# Editing a minibinder against diadenylate cyclase CdaS

The target was diadenylate cyclase CdaS from Bacillus thuringiensis.

Target sequence: MHEWGLSEELKIQTKQMIEIAEKELSIMRNAIDKEDECILCKMEDIHHMLANVQTLAATYYIQAYLSPYTESSSFITTAIQHLSARKHGALIVVERNETLEALIQTGTTLNAHLTAPLLESIFYPGNPLHDGAVLVKNNHIVSAANILPLTKSTEVDPELGTRHRAAIGLSEKSDALILVVSEETGRTSFALNGILYTISL

Starting binder sequence: SLSEEELQRIVERLRPRLEALLDDPDAEEDDLVEAVMESFEGMPGSAEEAYREALLVALDAFERFEEREARRQ

Here is the predicted structure of the unmutated complex.
Amino acid sequence: MHEWGLSEELKIQTKQMIEIAEKELSIMRNAIDKEDECILCKMEDIHHMLANVQTLAATYYIQAYLSPYTESSSFITTAIQHLSARKHGALIVVERNETLEALIQTGTTLNAHLTAPLLESIFYPGNPLHDGAVLVKNNHIVSAANILPLTKSTEVDPELGTRHRAAIGLSEKSDALILVVSEETGRTSFALNGILYTISL
Amino acid sequence: SLSEEELQRIVERLRPRLEALLDDPDAEEDDLVEAVMESFEGMPGSAEEAYREALLVALDAFERFEEREARRQ
Repeated sequence: MHEWGLSEELKIQTKQMIEIAEKELSIMRNAIDKEDECILCKMEDIHHMLANVQTLAATYYIQAYLSPYTESSSFITTAIQHLSARKHGALIVVERNETLEALIQTGTTLNAHLTAPLLESIFYPGNPLHDGAVLVKNNHIVSAANILPLTKSTEVDPELGTRHRAAIGLSEKSDALILVVSEETGRTSFALNGILYTISL
Repeated sequence: SLSEEELQRIVERLRPRLEALLDDPDAEEDDLVEAVMESFEGMPGSAEEAYREALLVALDAFERFEEREARRQ
């Protein structure tokens, strides 16, 4: 149910969290002059609140970013949820308007209809195709084990792994949307236009 | 590339296992994945080609499993 699209509930929650954050910023501005107020504590609270808002918004928008280009977005997000729960790393490229051929090194061609189990089997640890990216075009998995360009940015969190750096790198050079699952934490994210967004599916 | 005999062995190992899993209400996606991985164990040649062919054999089973799980939600 909650995974099927834009929700008025999500819009309402986002607006409410923004309003709360505005209020907390006002309280903090007034508290700066008080010696017994914990300004660092309030800043940390506001930071977490804004991060939660961004995660909600990114989770809300991912369907809108994918739906013009694929009808299989629910299969993709189902696979992401399962991979995340198992902490199986994943790197899934969704082609949008721009052709990606010149930007990636093609691995193994599949040309198969996309299903969640197929995505999950490709990224299952120990299988021959789990290293690299899956390329999705429309409703098909075109290829697996593709090699993506890595970002050269020095501003990227140094704790991010190769999959995240590859997702950012391709998204800097194209309009592709790249989904990532961390094999270390199971955290899910997507890269778009050089920016990595955390999502909570 | 895989020989005709190697392909036939994958099919013979994999299809009965997949049908049994589709009939088992307690089967999970990991069981399907394991069946695919086991279907080419011990075969000579490229593991990538063997895995690719095993996945192609399993496509129908993956679709049927997806449909079964959708009906349960």

All structures and binding outcomes described here were computed, not measured.

## 1. M37G

M37G removed a methionine in the binder's second helix that rested against target N127. Predicted affinity increased, and the variant became the running best. G37 only grazed target Y124, but the binder shifted, moving its V33 off target S121 and onto P117 and E120. Losing the long side chain probably let the helix settle more favorably.

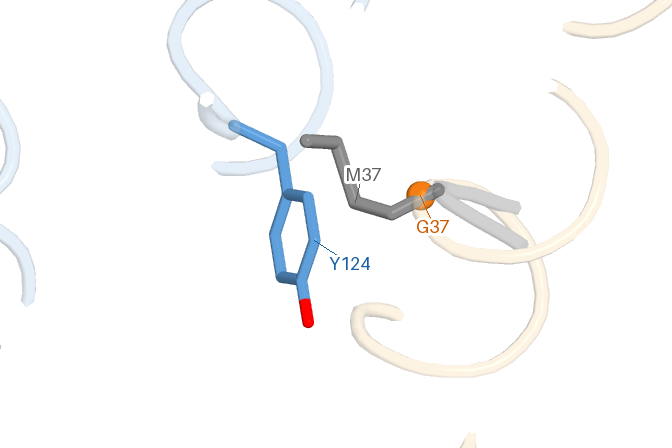
M37G near target Y124, with the old binder laid onto the new pose (old side chain gray, new orange, target residues blue). Throughout, dashed lines are the polar contacts of just the one model drawn; the description keeps to bonds found in a majority of the models.

## 2. E34W

Binder E34, also in helix 2, lay against target Y124. With E34W, the design was a poorer predicted binder, so the edit was dropped. Tryptophan met the same tyrosine, suggesting that it added bulk without finding a useful new partner.

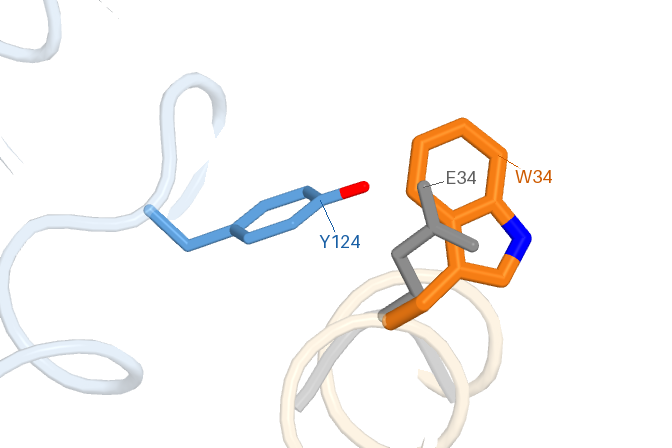
E34W beside target Y124.

## 3. E34W+A47V

This variant again replaced the glutamate beside target Y124 and also enlarged binder A47, a loop residue with no consistent target contact. Predicted affinity decreased, and neither edit was kept. W34 reached target H88 and Y124, V47 found no steady partner, and the binder's third helix lost contacts with target L110, L118 and P128. Tryptophan was the likelier cause, having been unfavorable alone.

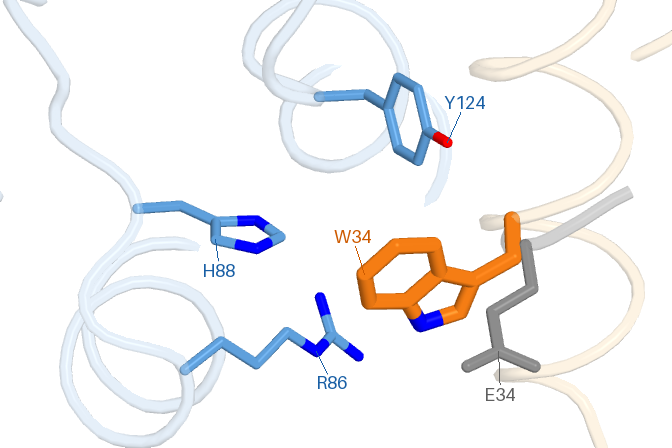
E34W with target R86, H88 and Y124.

## 4. G37F+F40W+E48M+F62K

In binder helix 2, G37 grazed target Y124 and F40 touched N127. In helix 3, E48 hydrogen-bonded to target T108, while F62 covered P117 and L118. Replacing all four was predicted to be very harmful, and the running best stood. No reliable binding arrangement emerged. Crowding by the larger rings or a lysine charge on a nonpolar patch could have been responsible, but no edit was isolated.

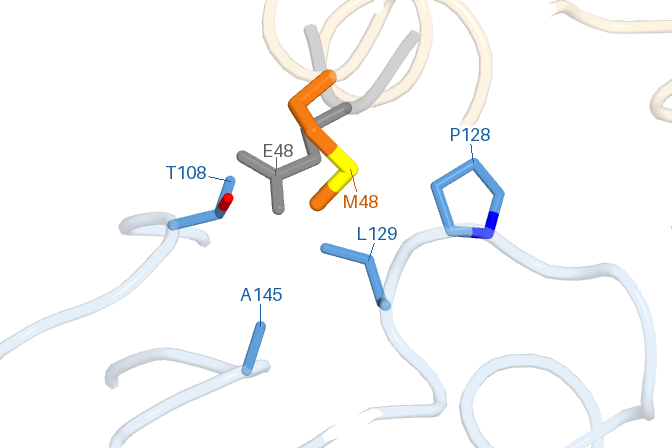
E48M with target T108, P128, L129 and A145.

## 5. V33S

V33S put a small polar residue in binder helix 2, where valine sat against target P117 and E120. Predicted affinity decreased sharply, and valine was retained. The variant could not be placed on the target with confidence. Valine's branched hydrocarbon probably supplied an anchor that serine could not replace.

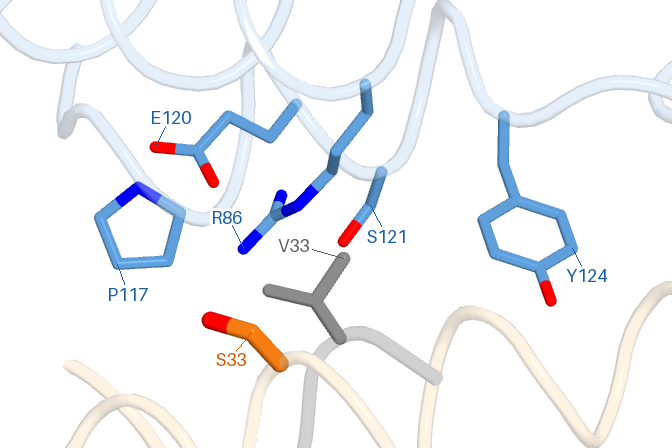
V33S among target R86, P117, E120, S121 and Y124.

## 6. G37V

G37V added a small branched side chain where the binder's glycine skimmed target Y124. The edit was predicted to be harmless but no improvement, so glycine stayed. V37 leaned on Y124 and binder F40 reached target P128, while contacts with target E120 and L110 were lost. These changes may have cancelled out; the position apparently had room for a compact residue.

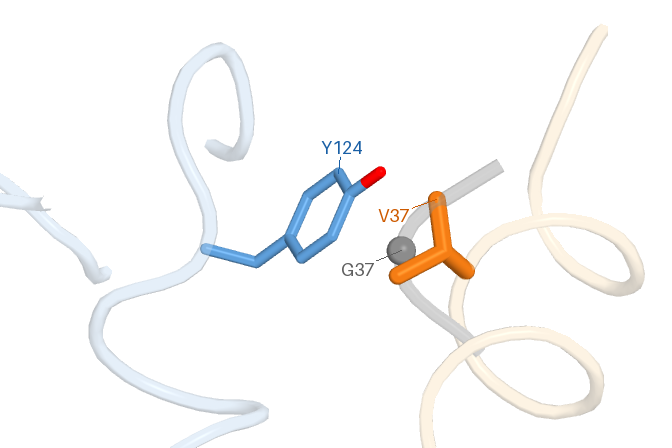
G37V beside target Y124.

## 7. A58G

A58G removed a methyl group from binder helix 3, at a site with no persistent target contact. The result was a far better predicted binder and became the running best. G58 made no steady contact either, so the contacts did not explain the gain. Glycine usually destabilizes helices, but here it may have allowed a subtle adjustment within the binder.

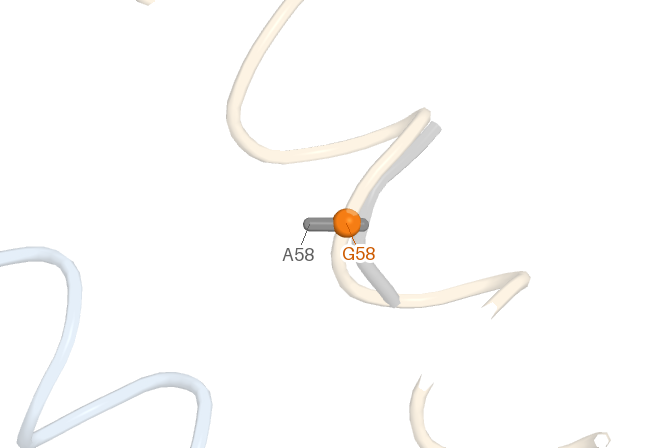
A58G, with no target residue close enough to be drawn.

## 8. R52W

R52W replaced an arginine in binder helix 3 that hydrogen-bonded to the backbone of target T109 and lay along L110. Predicted affinity decreased greatly, and the edit was discarded. With no trustworthy model of the complex, new contacts could not be assigned. The rigid indole may not have fitted where a flexible arginine had.

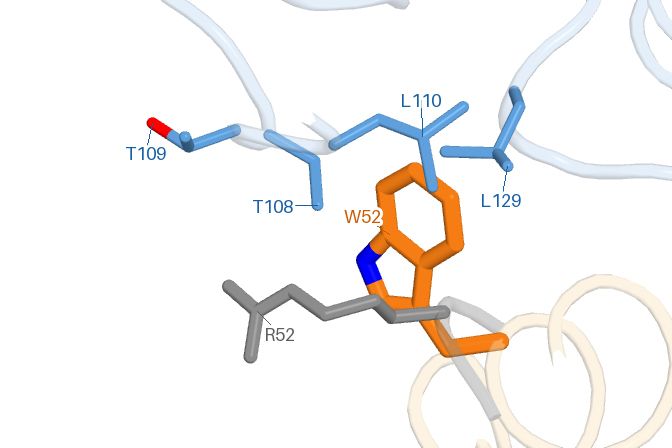
R52W with target T108, T109, L110 and L129.

## 9. E41K+Y51F

This pair reversed the charge of binder E41, which had no regular target partner in helix 2, and removed the hydroxyl from Y51, which touched target P128 and L129 from helix 3. Together the edits were predicted to be helpful, and both entered the running best.

K41 stretched across target Y124, G126 and N127, while F51 kept the tyrosine's partners and added T108. Binder V33 also gained a backbone hydrogen bond to target S121, and binder E34 a hydrogen bond to Y124. Broader coverage of the target loop around Y124 plausibly helped, though neither edit could be credited alone.

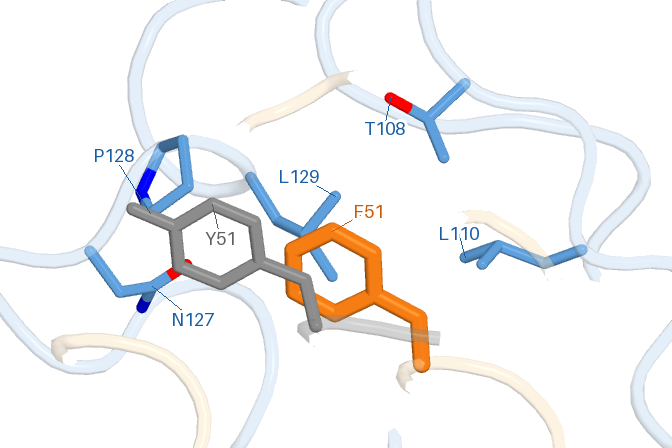
Y51F with target T108, L110, N127, P128 and L129.

## 10. P16E+M43F+L55A+L56A

Of these binder residues, L55 in helix 3 pressed against target L110 and I122, and loop residue M43 brushed P128. P16 in helix 1 and L56 in helix 3 had no lasting target contact. Predicted affinity increased slightly, and all four edits were carried forward.

A55 now met target L118, and binder L59 reached target T115. F43 still only brushed P128, while E16 and A56 stayed out of the interface. Smaller side chains may have let helix 3 lie more comfortably, but the individual contributions were unresolved.

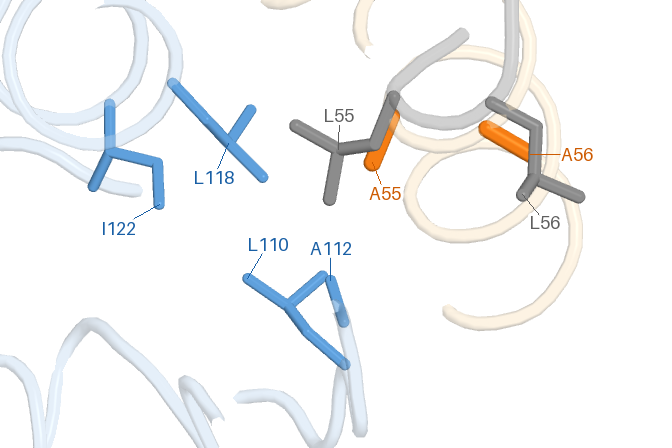
L55A+L56A with target L110, A112, L118 and I122.

## 11. V36R+F40H+K41Y+F51W

These edits all fell within the interface. From binder helix 2, V36 touched target S121, F40 spanned S121, I122, N127 and L129, and K41 met G126 and N127. From helix 3, F51 contacted target T108, P128 and L129. The variant was a far poorer predicted binder and was set aside. Its position on the target was uncertain. Burying polar groups or forcing in larger ones may have disrupted the fit.

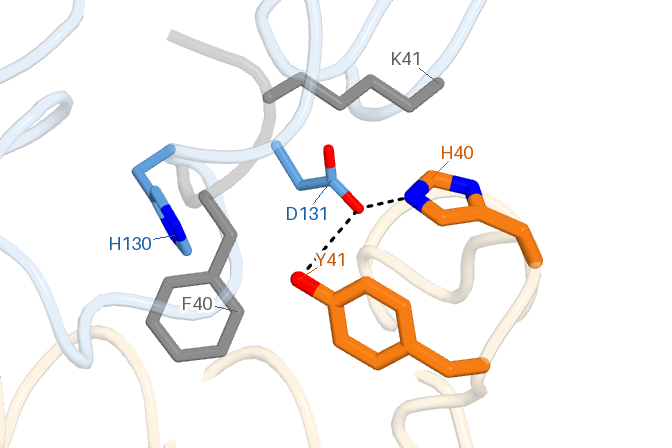
F40H+K41Y with target H130 and D131, the old binder laid onto the new pose.

## 12. E38V

E38V removed a charge from binder helix 2, where glutamate bordered target Y124. Predicted affinity was essentially unchanged, and E38 remained. Valine preserved that contact, and binder V33, G37 and A47 gained others, but F40 lost its hold on target S121, I122 and N127. The edit seemed to redistribute contacts without a net benefit.

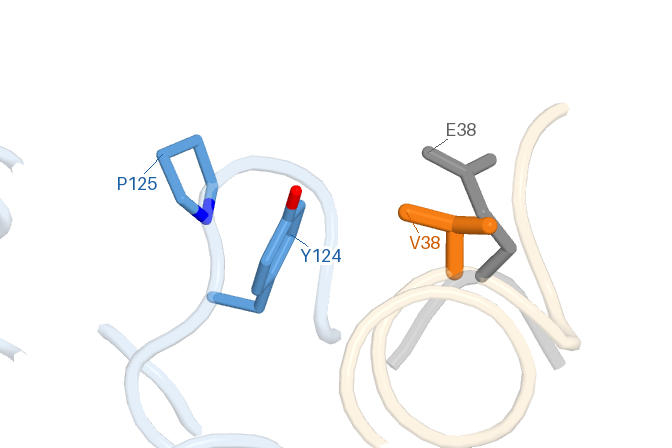
E38V beside target Y124 and P125.

## 13. E48Q+R52L

Both binder residues replaced here hydrogen-bonded from helix 3 to the backbone of target T109; E48 also touched T108, and R52 touched L110. The pair was predicted to be harmless, without improving on the running best, and was not adopted. Both bonds disappeared, although Q48 stayed against T109, L52 stayed against L110, and binder E38 gained a hydrogen bond to target Y124. Arginine's bond thus appeared dispensable here, suggesting that the trouble with R52W had been size or shape.

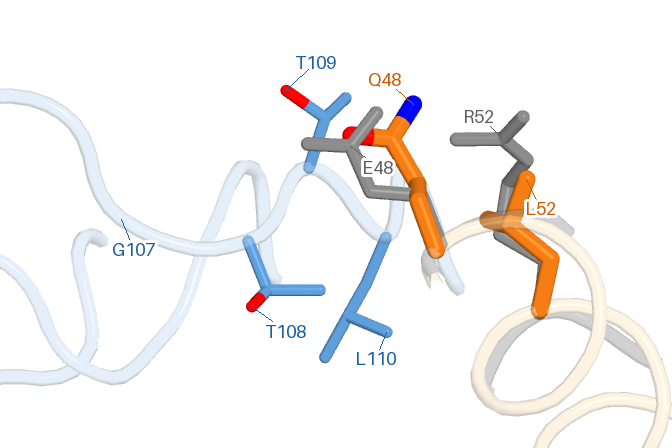
E48Q+R52L with target G107, T108, T109 and L110.

## 14. E34I+F51A

This variant replaced binder E34, hydrogen-bonded to target Y124, and truncated F51, whose ring lay against target T108, P128 and L129. Predicted affinity stayed about the same, leaving the running best in place. I34 touched Y124 without the hydrogen bond, and A51 made only glancing contact with target T108 and L110. Isoleucine, or new contacts from binder K41 to target Y124 and binder L59 to target A112, may have offset the missing ring.

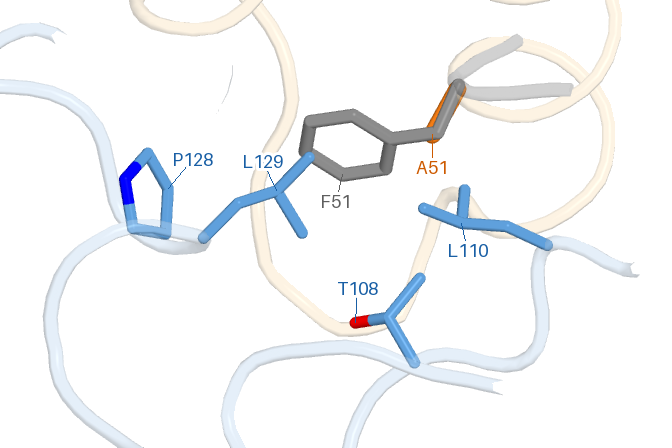
F51A with target T108, L110, P128 and L129.

## The final design and what the predictions favor

The overall best was variant 10, a far better predicted binder than the start, with a confidently modelled interface. It carried P16E+M37G+E41K+M43F+Y51F+L55A+L56A+A58G.

Final binder sequence: SLSEEELQRIVERLRERLEALLDDPDAEEDDLVEAVGESFKGFPGSAEEAFREAAAVGLDAFERFEEREARRQ

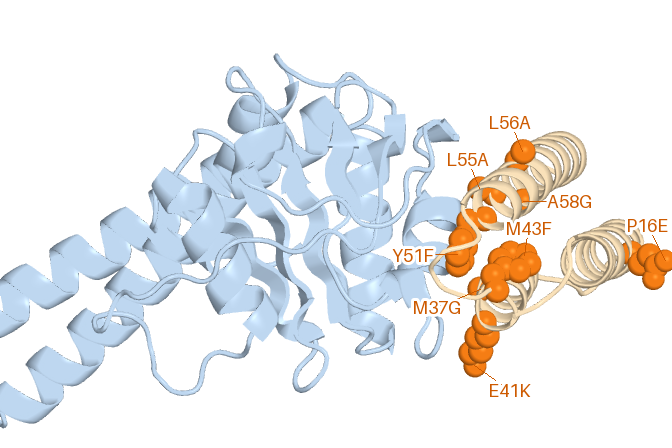
The final complex, with the target pale blue, the binder pale orange and side chains that differ from the start as orange spheres.

The predictions favored two binder helices presenting a largely nonpolar face. Helix 2 placed valine at 33 against target P117, E120 and S121, and phenylalanine at 40 against S121, I122, N127 and L129. Charged residues flanked them: D30 formed a salt bridge with target R86, E34 hydrogen-bonded to Y124, and K41 lay along G126 and N127.

On helix 3, hydrophobic L59 and F62 covered the patch around target L118. E48, F51 and R52 engaged target T108 to L110, with F51 also on P128 and L129, although glutamine, alanine and leucine, respectively, were tolerated in paired edits. Small residues were favored at binder positions 37 and 58, and possibly 55.

The predictions argued against serine at 33, tryptophan at 34 or 52, and several bulky or charged replacements across the interface at once.